# Side-chain swaps in a minibinder against an MJ1316 domain protein

A site that mixes aromatic rings with acidic and basic side chains poses a double problem: a binder must cover the nonpolar surface while accommodating the charges around it. The target here, the MJ1316 RNA cyclic group end recognition domain-containing protein from Cystobacterineae, presents such a site along a helix and its neighbouring loops. All structures and effects on binding are a prediction model's presumably sensible estimates, and none is measured.

The target sequence is: MSHERFTTSREVYHRIRWDERFNSREFSIGYDAHGETLEEMPFNAFVPDGEIPWHRVWYFKQRHHIVWDRRERLDLLDSSQPPPA

The starting minibinder, of 92 residues, is: LKSFEEYLKGYKLSKEERDIAKQLYEFFSVLAREPMSDKLVERIGEKAIERVAKEFPGLLKLLRKIHKAALRERRRRLREERRKRRAGKKAQ

Structure prediction before any mutation:
């Protein structure tokens, strides 16, 4: 129960997509295409509820920094820091 | 928050409109749980609605209804949390 409190990849996506404080062009998405290595694509190339299921999304980057990571359970979007300029 | 399908009752939406409305429903749900001020939550949601309504003006009423409902749920939740704090110091 308590572990479902961690923000899901779907929730992170929609927040970056629709929250105007974020510039989606600064983001990229890391995903599991083959089960062995992660691939990365620009945020705006990702299709929600498309060919890549949400459970295969492993991280979000903003510029050069991971801001959400499934394995590490990292969520810096909820830190209330101002969005990077 | 009511299910997305319940909010759709009475609306005839295209496939595109339904897909976008579902994304905003998901967004308002996550936004309402964020640890930020009510004023900021309201403004962020309103900006997203304005952005969508430019392309899909028929969604304006629906999205405002959903956003308003999410804000009410947020306020109810915050009031309950305050009540629990007061109950913790309340003389029994």
């Amino acid at each position: 129960m308590s572990h479902e409190r961690f923000t899901t990849s779907r929730e992170v996506y929609h927040r970056i997509r629709w929250d105007e404080r974020f510039n989606s062009r600064e983001f990229s998405i890391g995903y599991d295409a083959h089960g062995e290595t992660l691939e990365e694509m620009p945020f705006n190339a990702f299709v929600p509820d498309g060919e890549i299921p949400w459970h295969r999304v492993w991280y979000f980057k903003q510029r050069h920094h991971i801001v959400w990571d499934r394995r590490e359970r990292l969520d810096l979007l909820d830190s209330s820091q101002p969005p990077p300029a | 928050l009511k299910s997305f399908e319940e909010y759709l009752k009475g609306y005839k939406l295209s496939k595109e409109e339904r897909d976008i409305a579902k994304q905003l429903y998901e967004f308002f749900s996550v936004l309402a749980r964020e640890p930020m001020s009510d004023k900021l939550v309201e403004r962020i949601g309103e900006k997203a609605i304005e952005r969508v309504a430019k392309e899909f003006p028929g969604l304006l009423k629906l999205l405002r209804k959903i956003h308003k409902a999410a804000l009410r749920e947020r306020r109810r939740r915050l009031r309950e949390e305050r009540r629990k704090r007061r109950a913790g110091k309340k003389a029994q």

Initially, the binder's second helix lays Gln23, Leu24, Glu26, Phe27 and Val30 along the target's Arg10 to Asp19 stretch. Its third helix contributes Ile44, Lys47, Arg51 and Val52, which meet target residues from Arg17 to Arg21. Each variant is built from and compared with the current lead, the best design so far.

## Phenylalanine 27 to aspartate

Swapping phenylalanine 27 to aspartate in the second helix is predicted to be very harmful. The original ring rests against target His14, Arg15, Trp18 and Asp19, whereas the variant cannot be placed reliably. A small carboxylate probably fails to cover this surface and may repel Asp19. The starting design remains the current lead.

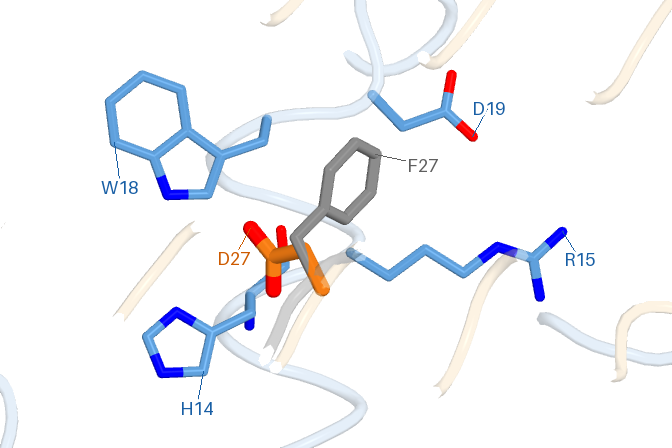
Phenylalanine 27 to aspartate, overlaid on the earlier pose, with the old side chain gray, the new one orange and target His14, Arg15, Trp18 and Asp19 blue. Only one of the repeated predictions is pictured each time, with dashes for its possible hydrogen bonds; the description keeps to bonds found in a majority of the models.

## Valine 30 to phenylalanine

One helical turn along, valine 30 to phenylalanine is predicted to be helpful. Valine reaches only target Glu11, while the ring also meets Arg10 and His14, and this wider coverage may explain the gain. Although binder Glu26 now lies near the similarly charged target Asp49, the variant becomes the current lead.

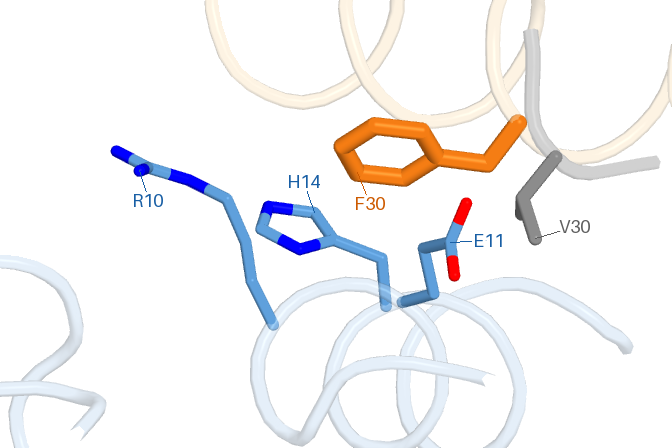
Valine 30 to phenylalanine beside target Arg10, Glu11 and His14.

## Glutamate 34 to glutamine

In the loop after the second helix, glutamate 34 to glutamine is predicted to be strongly harmful. Glutamate forms a salt bridge with target Arg15, despite lying near the acidic Asp78, and the neutral amide only grazes Arg15. Losing the charge pair plausibly matters in this Phe30 background, and the swap is dropped.

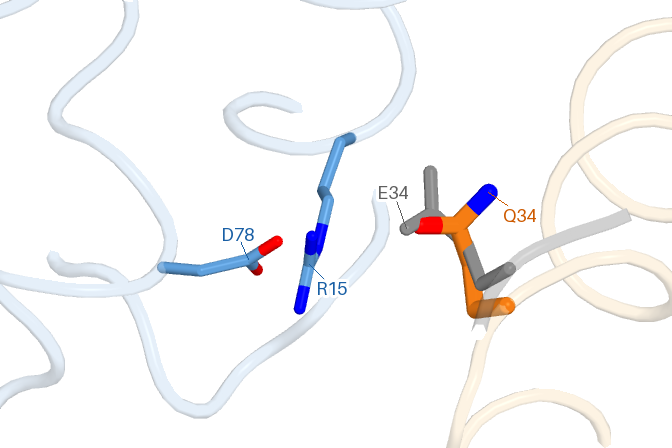
Glutamate 34 to glutamine beside target Arg15 and Asp78.

## Leucine 40 to tryptophan

Leucine 40 to tryptophan, in the third helix, is predicted to be harmful and is not kept. Leucine scarcely reaches target Arg21, while the indole lies against both Arg21 and Pro84. However, binder Gln23 loses its hydrogen bond to target Trp18, and binder Glu34 its salt bridge to target Arg15. These losses may outweigh the added packing.

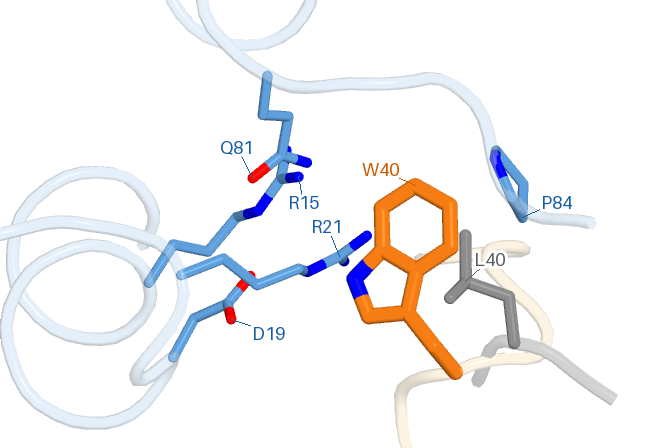
Leucine 40 to tryptophan with target Arg15, Asp19, Arg21, Gln81 and Pro84.

## Glutamate 34 to glutamine and proline 35 to glutamine

For the loop pair glutamate 34 to glutamine and proline 35 to glutamine, the predicted effect is harmful, so the current lead stands. The salt bridge to target Arg15 becomes a hydrogen bond, and position 35, previously without a steady partner, brushes target Glu4. Binder Phe30 trades target Arg10 and His14 for Thr7 and Arg15. The penalty is smaller than with Gln34 alone, perhaps because removing proline lets the loop adjust.

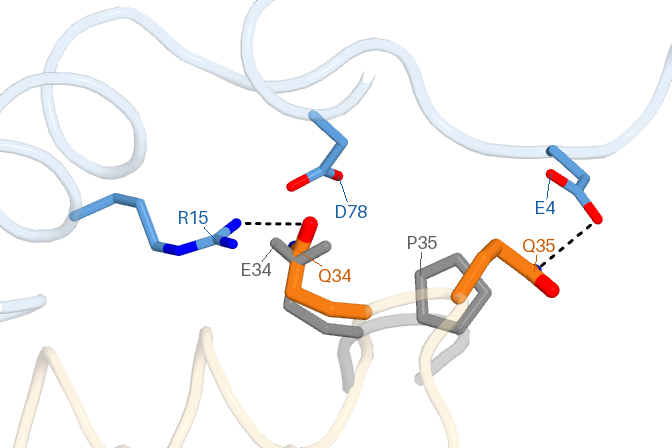
Glutamate 34 to glutamine and proline 35 to glutamine near target Glu4, Arg15 and Asp78.

## Phenylalanine 30 to glycine

Changing phenylalanine 30 to glycine is predicted to be severely harmful, and the variant is set aside. The ring that covers target Arg10, Glu11 and His14 disappears, and no dependable binding arrangement emerges. With the rest of this sequence unchanged, lost packing or glycine's weak preference for helices could be responsible.

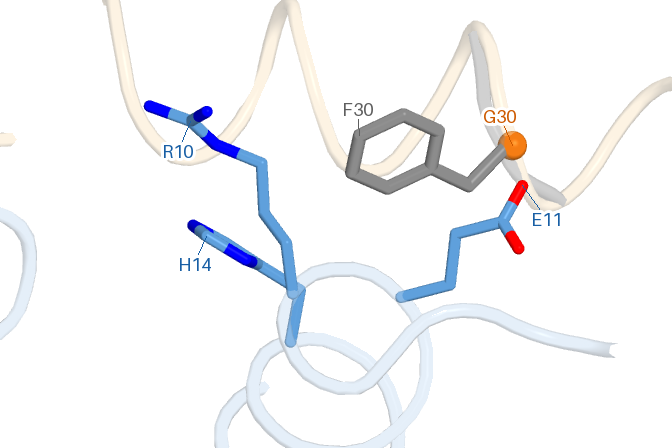
Phenylalanine 30 to glycine, overlaid on the earlier pose, with target Arg10, Glu11 and His14.

## Glutamate 6 to aspartate and phenylalanine 30 to glycine

Combining glutamate 6 to aspartate with phenylalanine 30 to glycine is also predicted to be very harmful. Binder Glu6, in the first helix, has no lasting target contact, and shortening it does not restore a credible complex. Gly30 alone suffices for a loss of this size, and neither swap is retained.

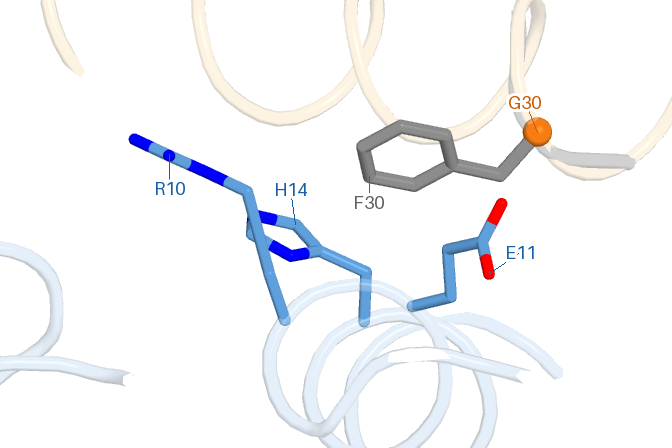
Phenylalanine 30 to glycine in the double variant, overlaid on the earlier pose, with target Arg10, Glu11 and His14.

## Glutamate 26 to tyrosine

Glutamate 26 to tyrosine, in the second helix, is predicted to be harmful. Glutamate lies against target Arg10 and pairs with its charge, whereas tyrosine makes only a glancing contact. Binder Phe27 and Phe30 both lose target His14, and Phe30 also loses Arg10, suggesting that another ring disturbs its neighbours. Glu26 stays.

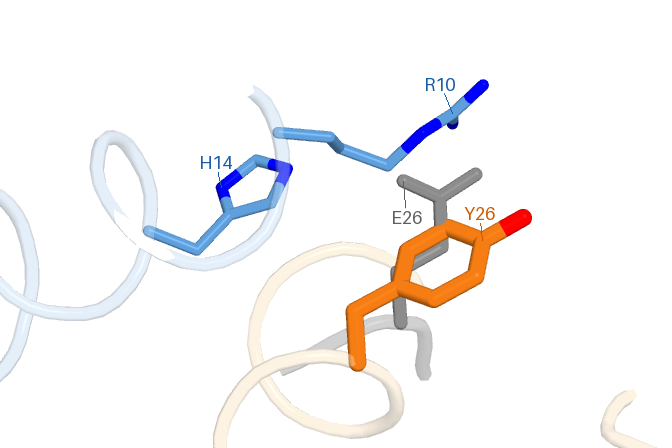
Glutamate 26 to tyrosine beside target Arg10 and His14.

## Isoleucine 44 to threonine

In the third helix, isoleucine 44 to threonine is predicted to be highly harmful and is discarded. Isoleucine nestles against target Asp19 and Arg21, but the variant's placement is uncertain. Even charged residues offer nonpolar carbon surface, which the smaller, more polar threonine probably covers less well.

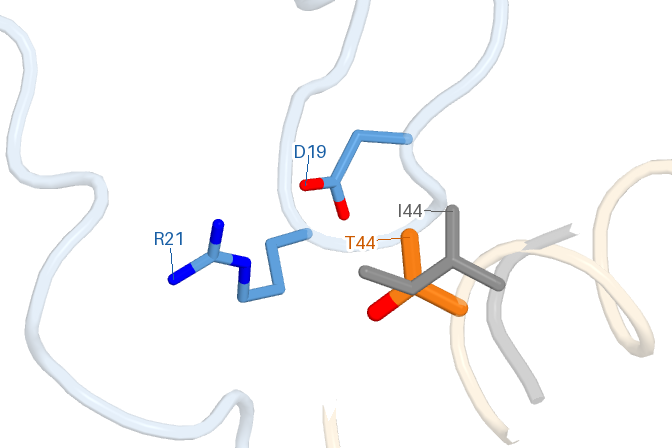
Isoleucine 44 to threonine beside target Asp19 and Arg21.

## Phenylalanine 30 to glycine and glutamate 34 to glutamine

Together, phenylalanine 30 to glycine and glutamate 34 to glutamine are predicted to be very helpful, and this variant becomes the current lead. The ring's packing against target Arg10, Glu11 and His14 dwindles to a faint contact with Glu11. Gln34 gives up the salt bridge and only skims target Thr7, Arg15 and Asp78.

Two close approaches between acids disappear: binder Glu34 with target Asp78, and binder Glu26 with target Asp49. That relief may contribute, but the contacts do not explain why two swaps, each predicted to be very harmful alone, do so well together.

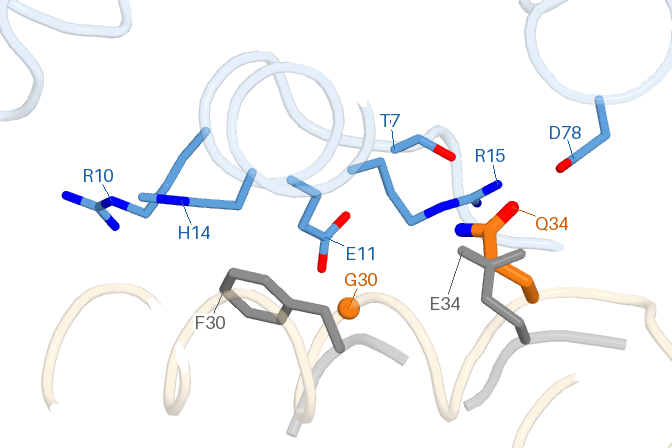
Phenylalanine 30 to glycine and glutamate 34 to glutamine with target Thr7, Arg10, Glu11, His14, Arg15 and Asp78.

## Leucine 24 to phenylalanine

Leucine 24 to phenylalanine, in the second helix, is predicted to be strongly harmful, so leucine stays. Either side chain touches target Trp18, but the surrounding contacts change. Binder Ile20 leaves Trp18, Gln23 moves its hydrogen bond from Trp18 to target Arg17, and Glu26 stops packing against target Arg10. Binder Arg51 gains a hydrogen bond to the Trp18 backbone, apparently too little to offset a disturbed fit around the indole.

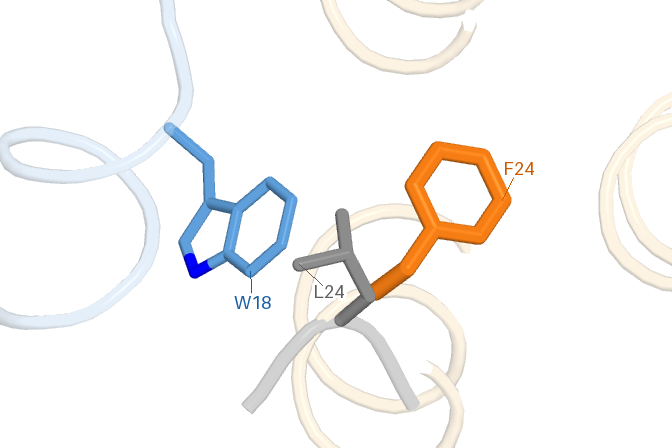
Leucine 24 to phenylalanine beside target Trp18.

## Leucine 31 to tyrosine and arginine 51 to leucine

The pairing of leucine 31 to tyrosine with arginine 51 to leucine is predicted to be very harmful and is not adopted. In the current lead, second-helix Leu31 lightly touches target Arg15, while third-helix Arg51 lies on target Trp18 and hydrogen-bonds to the Arg17 backbone despite the nearby positive charge. The variant has no trustworthy placement. Leucine's side chain cannot supply that bond, but either swap could be responsible.

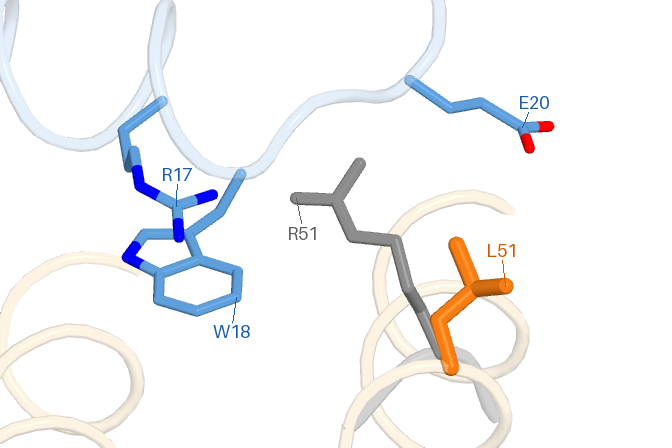
Arginine 51 to leucine, overlaid on the earlier pose, with target Arg17, Trp18 and Glu20.

## Isoleucine 44 to threonine in the Gly30 and Gln34 background

Applied to the current lead, isoleucine 44 to threonine is predicted to be harmful, though less so than before. Threonine keeps the contact with target Asp19 but loses Arg21, supporting the inference that isoleucine's extra reach matters. Isoleucine is retained.

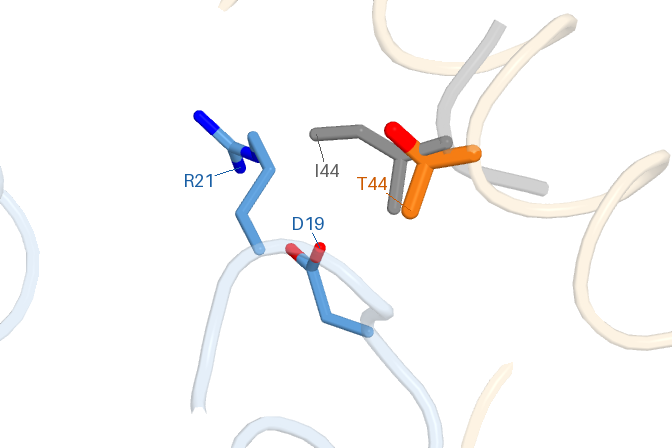
Isoleucine 44 to threonine next to target Asp19 and Arg21.

## Glutamine 23 to phenylalanine

For glutamine 23 to phenylalanine, in the second helix, the predicted effect is severely harmful. Glutamine fits against target His14 and Trp18 and hydrogen-bonds to the latter. A phenyl ring adds bulk and cannot make that bond, which may be why no convincing complex is obtained. The current lead is unchanged.

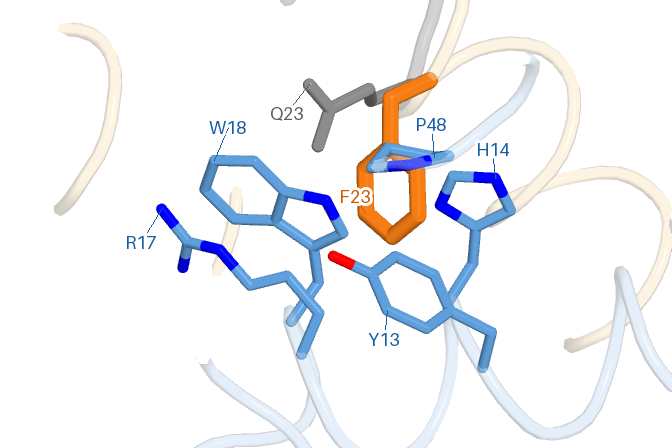
Glutamine 23 to phenylalanine, overlaid on the earlier pose, with target Tyr13, His14, Arg17, Trp18 and Pro48.

## Phenylalanine 27 to leucine and glutamine 34 to serine

Phenylalanine 27 to leucine with glutamine 34 to serine is predicted to be highly harmful, and both swaps are dropped. The variant's binding geometry is unresolved. Because Phe27 spans target His14, Arg15, Trp18 and Asp19 while Gln34 makes only marginal contacts, losing the ring is the likelier cause, although neither swap is tested alone.

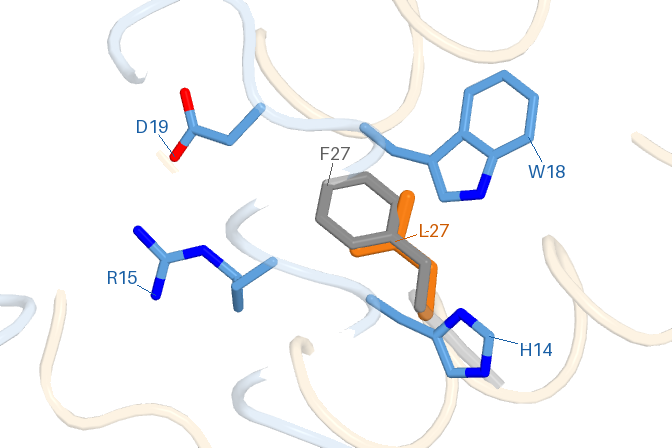
Phenylalanine 27 to leucine with target His14, Arg15, Trp18 and Asp19.

## Glutamine 23 to serine and arginine 51 to phenylalanine

Swapping glutamine 23 to serine and arginine 51 to phenylalanine is predicted to be very harmful, leaving the current lead in place. Both original residues touch target Trp18 and make hydrogen bonds, and the variant cannot be positioned with confidence. Serine may be too short and phenylalanine lacks a side-chain donor, but their effects cannot be separated.

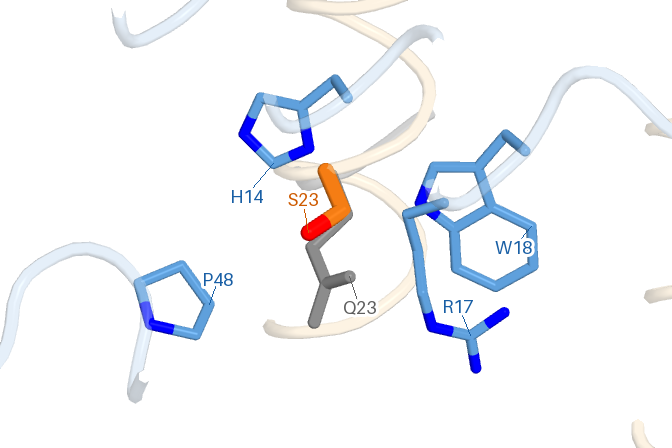
Glutamine 23 to serine, overlaid on the earlier pose, with target His14, Arg17, Trp18 and Pro48.

## Arginine 85 to leucine

Arginine 85 to leucine, in the fourth helix, is predicted to be harmless, making essentially no difference. Neither side chain engages the target consistently, which fits the neutral result. The swap is not carried forward.

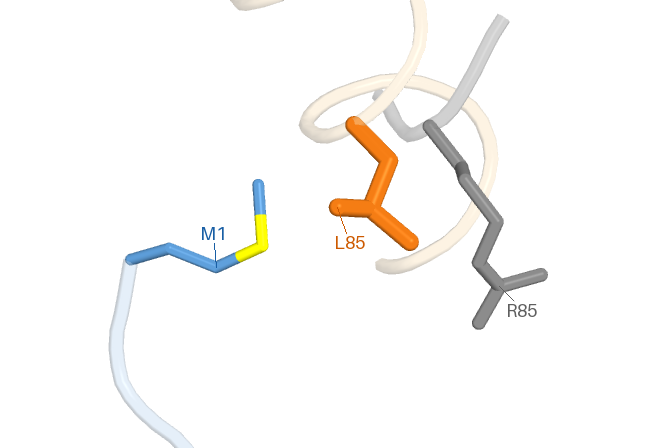
Arginine 85 to leucine with target Met1.

## Phenylalanine 27 to glutamate

Changing phenylalanine 27 to glutamate is predicted to be strongly harmful, and phenylalanine is kept. Without the ring across target His14, Arg15, Trp18 and Asp19, the binder again has no reliable placement. Like aspartate, the longer acid seems a poor substitute for a broad nonpolar face, even with Arg15 nearby.

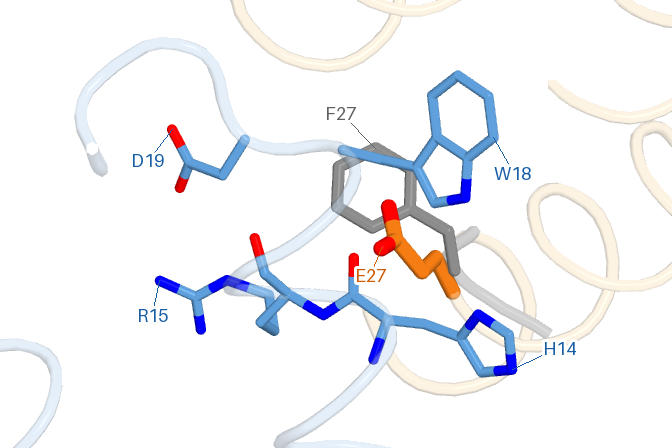
Phenylalanine 27 to glutamate, overlaid on the earlier pose, with target His14, Arg15, Trp18 and Asp19.

## Valine 30 to glycine and glutamate 34 to glutamine in the whole complex

The best design overall differs from the start by valine 30 to glycine, reached by way of phenylalanine, and glutamate 34 to glutamine. It is predicted to be far better than the starting binder, with a confidently modelled interface.

Its sequence is: LKSFEEYLKGYKLSKEERDIAKQLYEFFSGLARQPMSDKLVERIGEKAIERVAKEFPGLLKLLRKIHKAALRERRRRLREERRKRRAGKKAQ

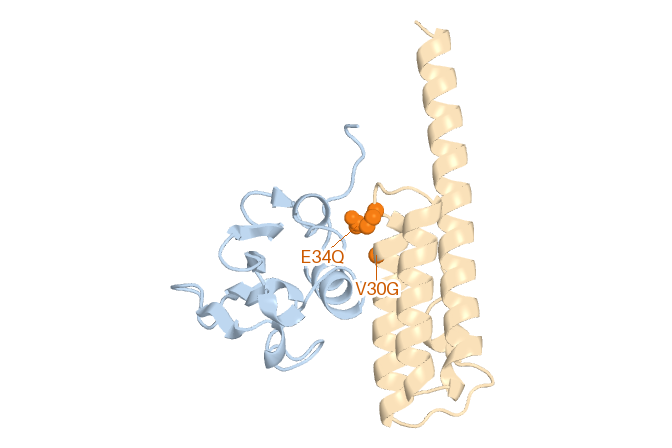
The whole final complex, with the target pale blue, the binder pale orange and the changes at positions 30 and 34 as orange spheres.

The predictions favor a binder that surrounds target Trp18, using aliphatic side chains at Ile20, Leu24 and Val52 and an aromatic ring at Phe27 that also covers target His14, Arg15 and Asp19. Binder Gln23 and Arg51 combine packing with hydrogen bonds, although Arg51 is never swapped alone. At the flanks, the preference is for nonpolar Ile44 against target Asp19 and Arg21, and for glutamate over tyrosine at position 26 beside target Arg10.

They disfavor acids at binder position 27, threonine at 44 and added aromatic bulk at 23, 24, 26 or 40. Positions 30 and 34 are best chosen together: glycine with neutral glutamine is the favored pair, although either swap alone in the Phe30 and Glu34 design is predicted to be very harmful.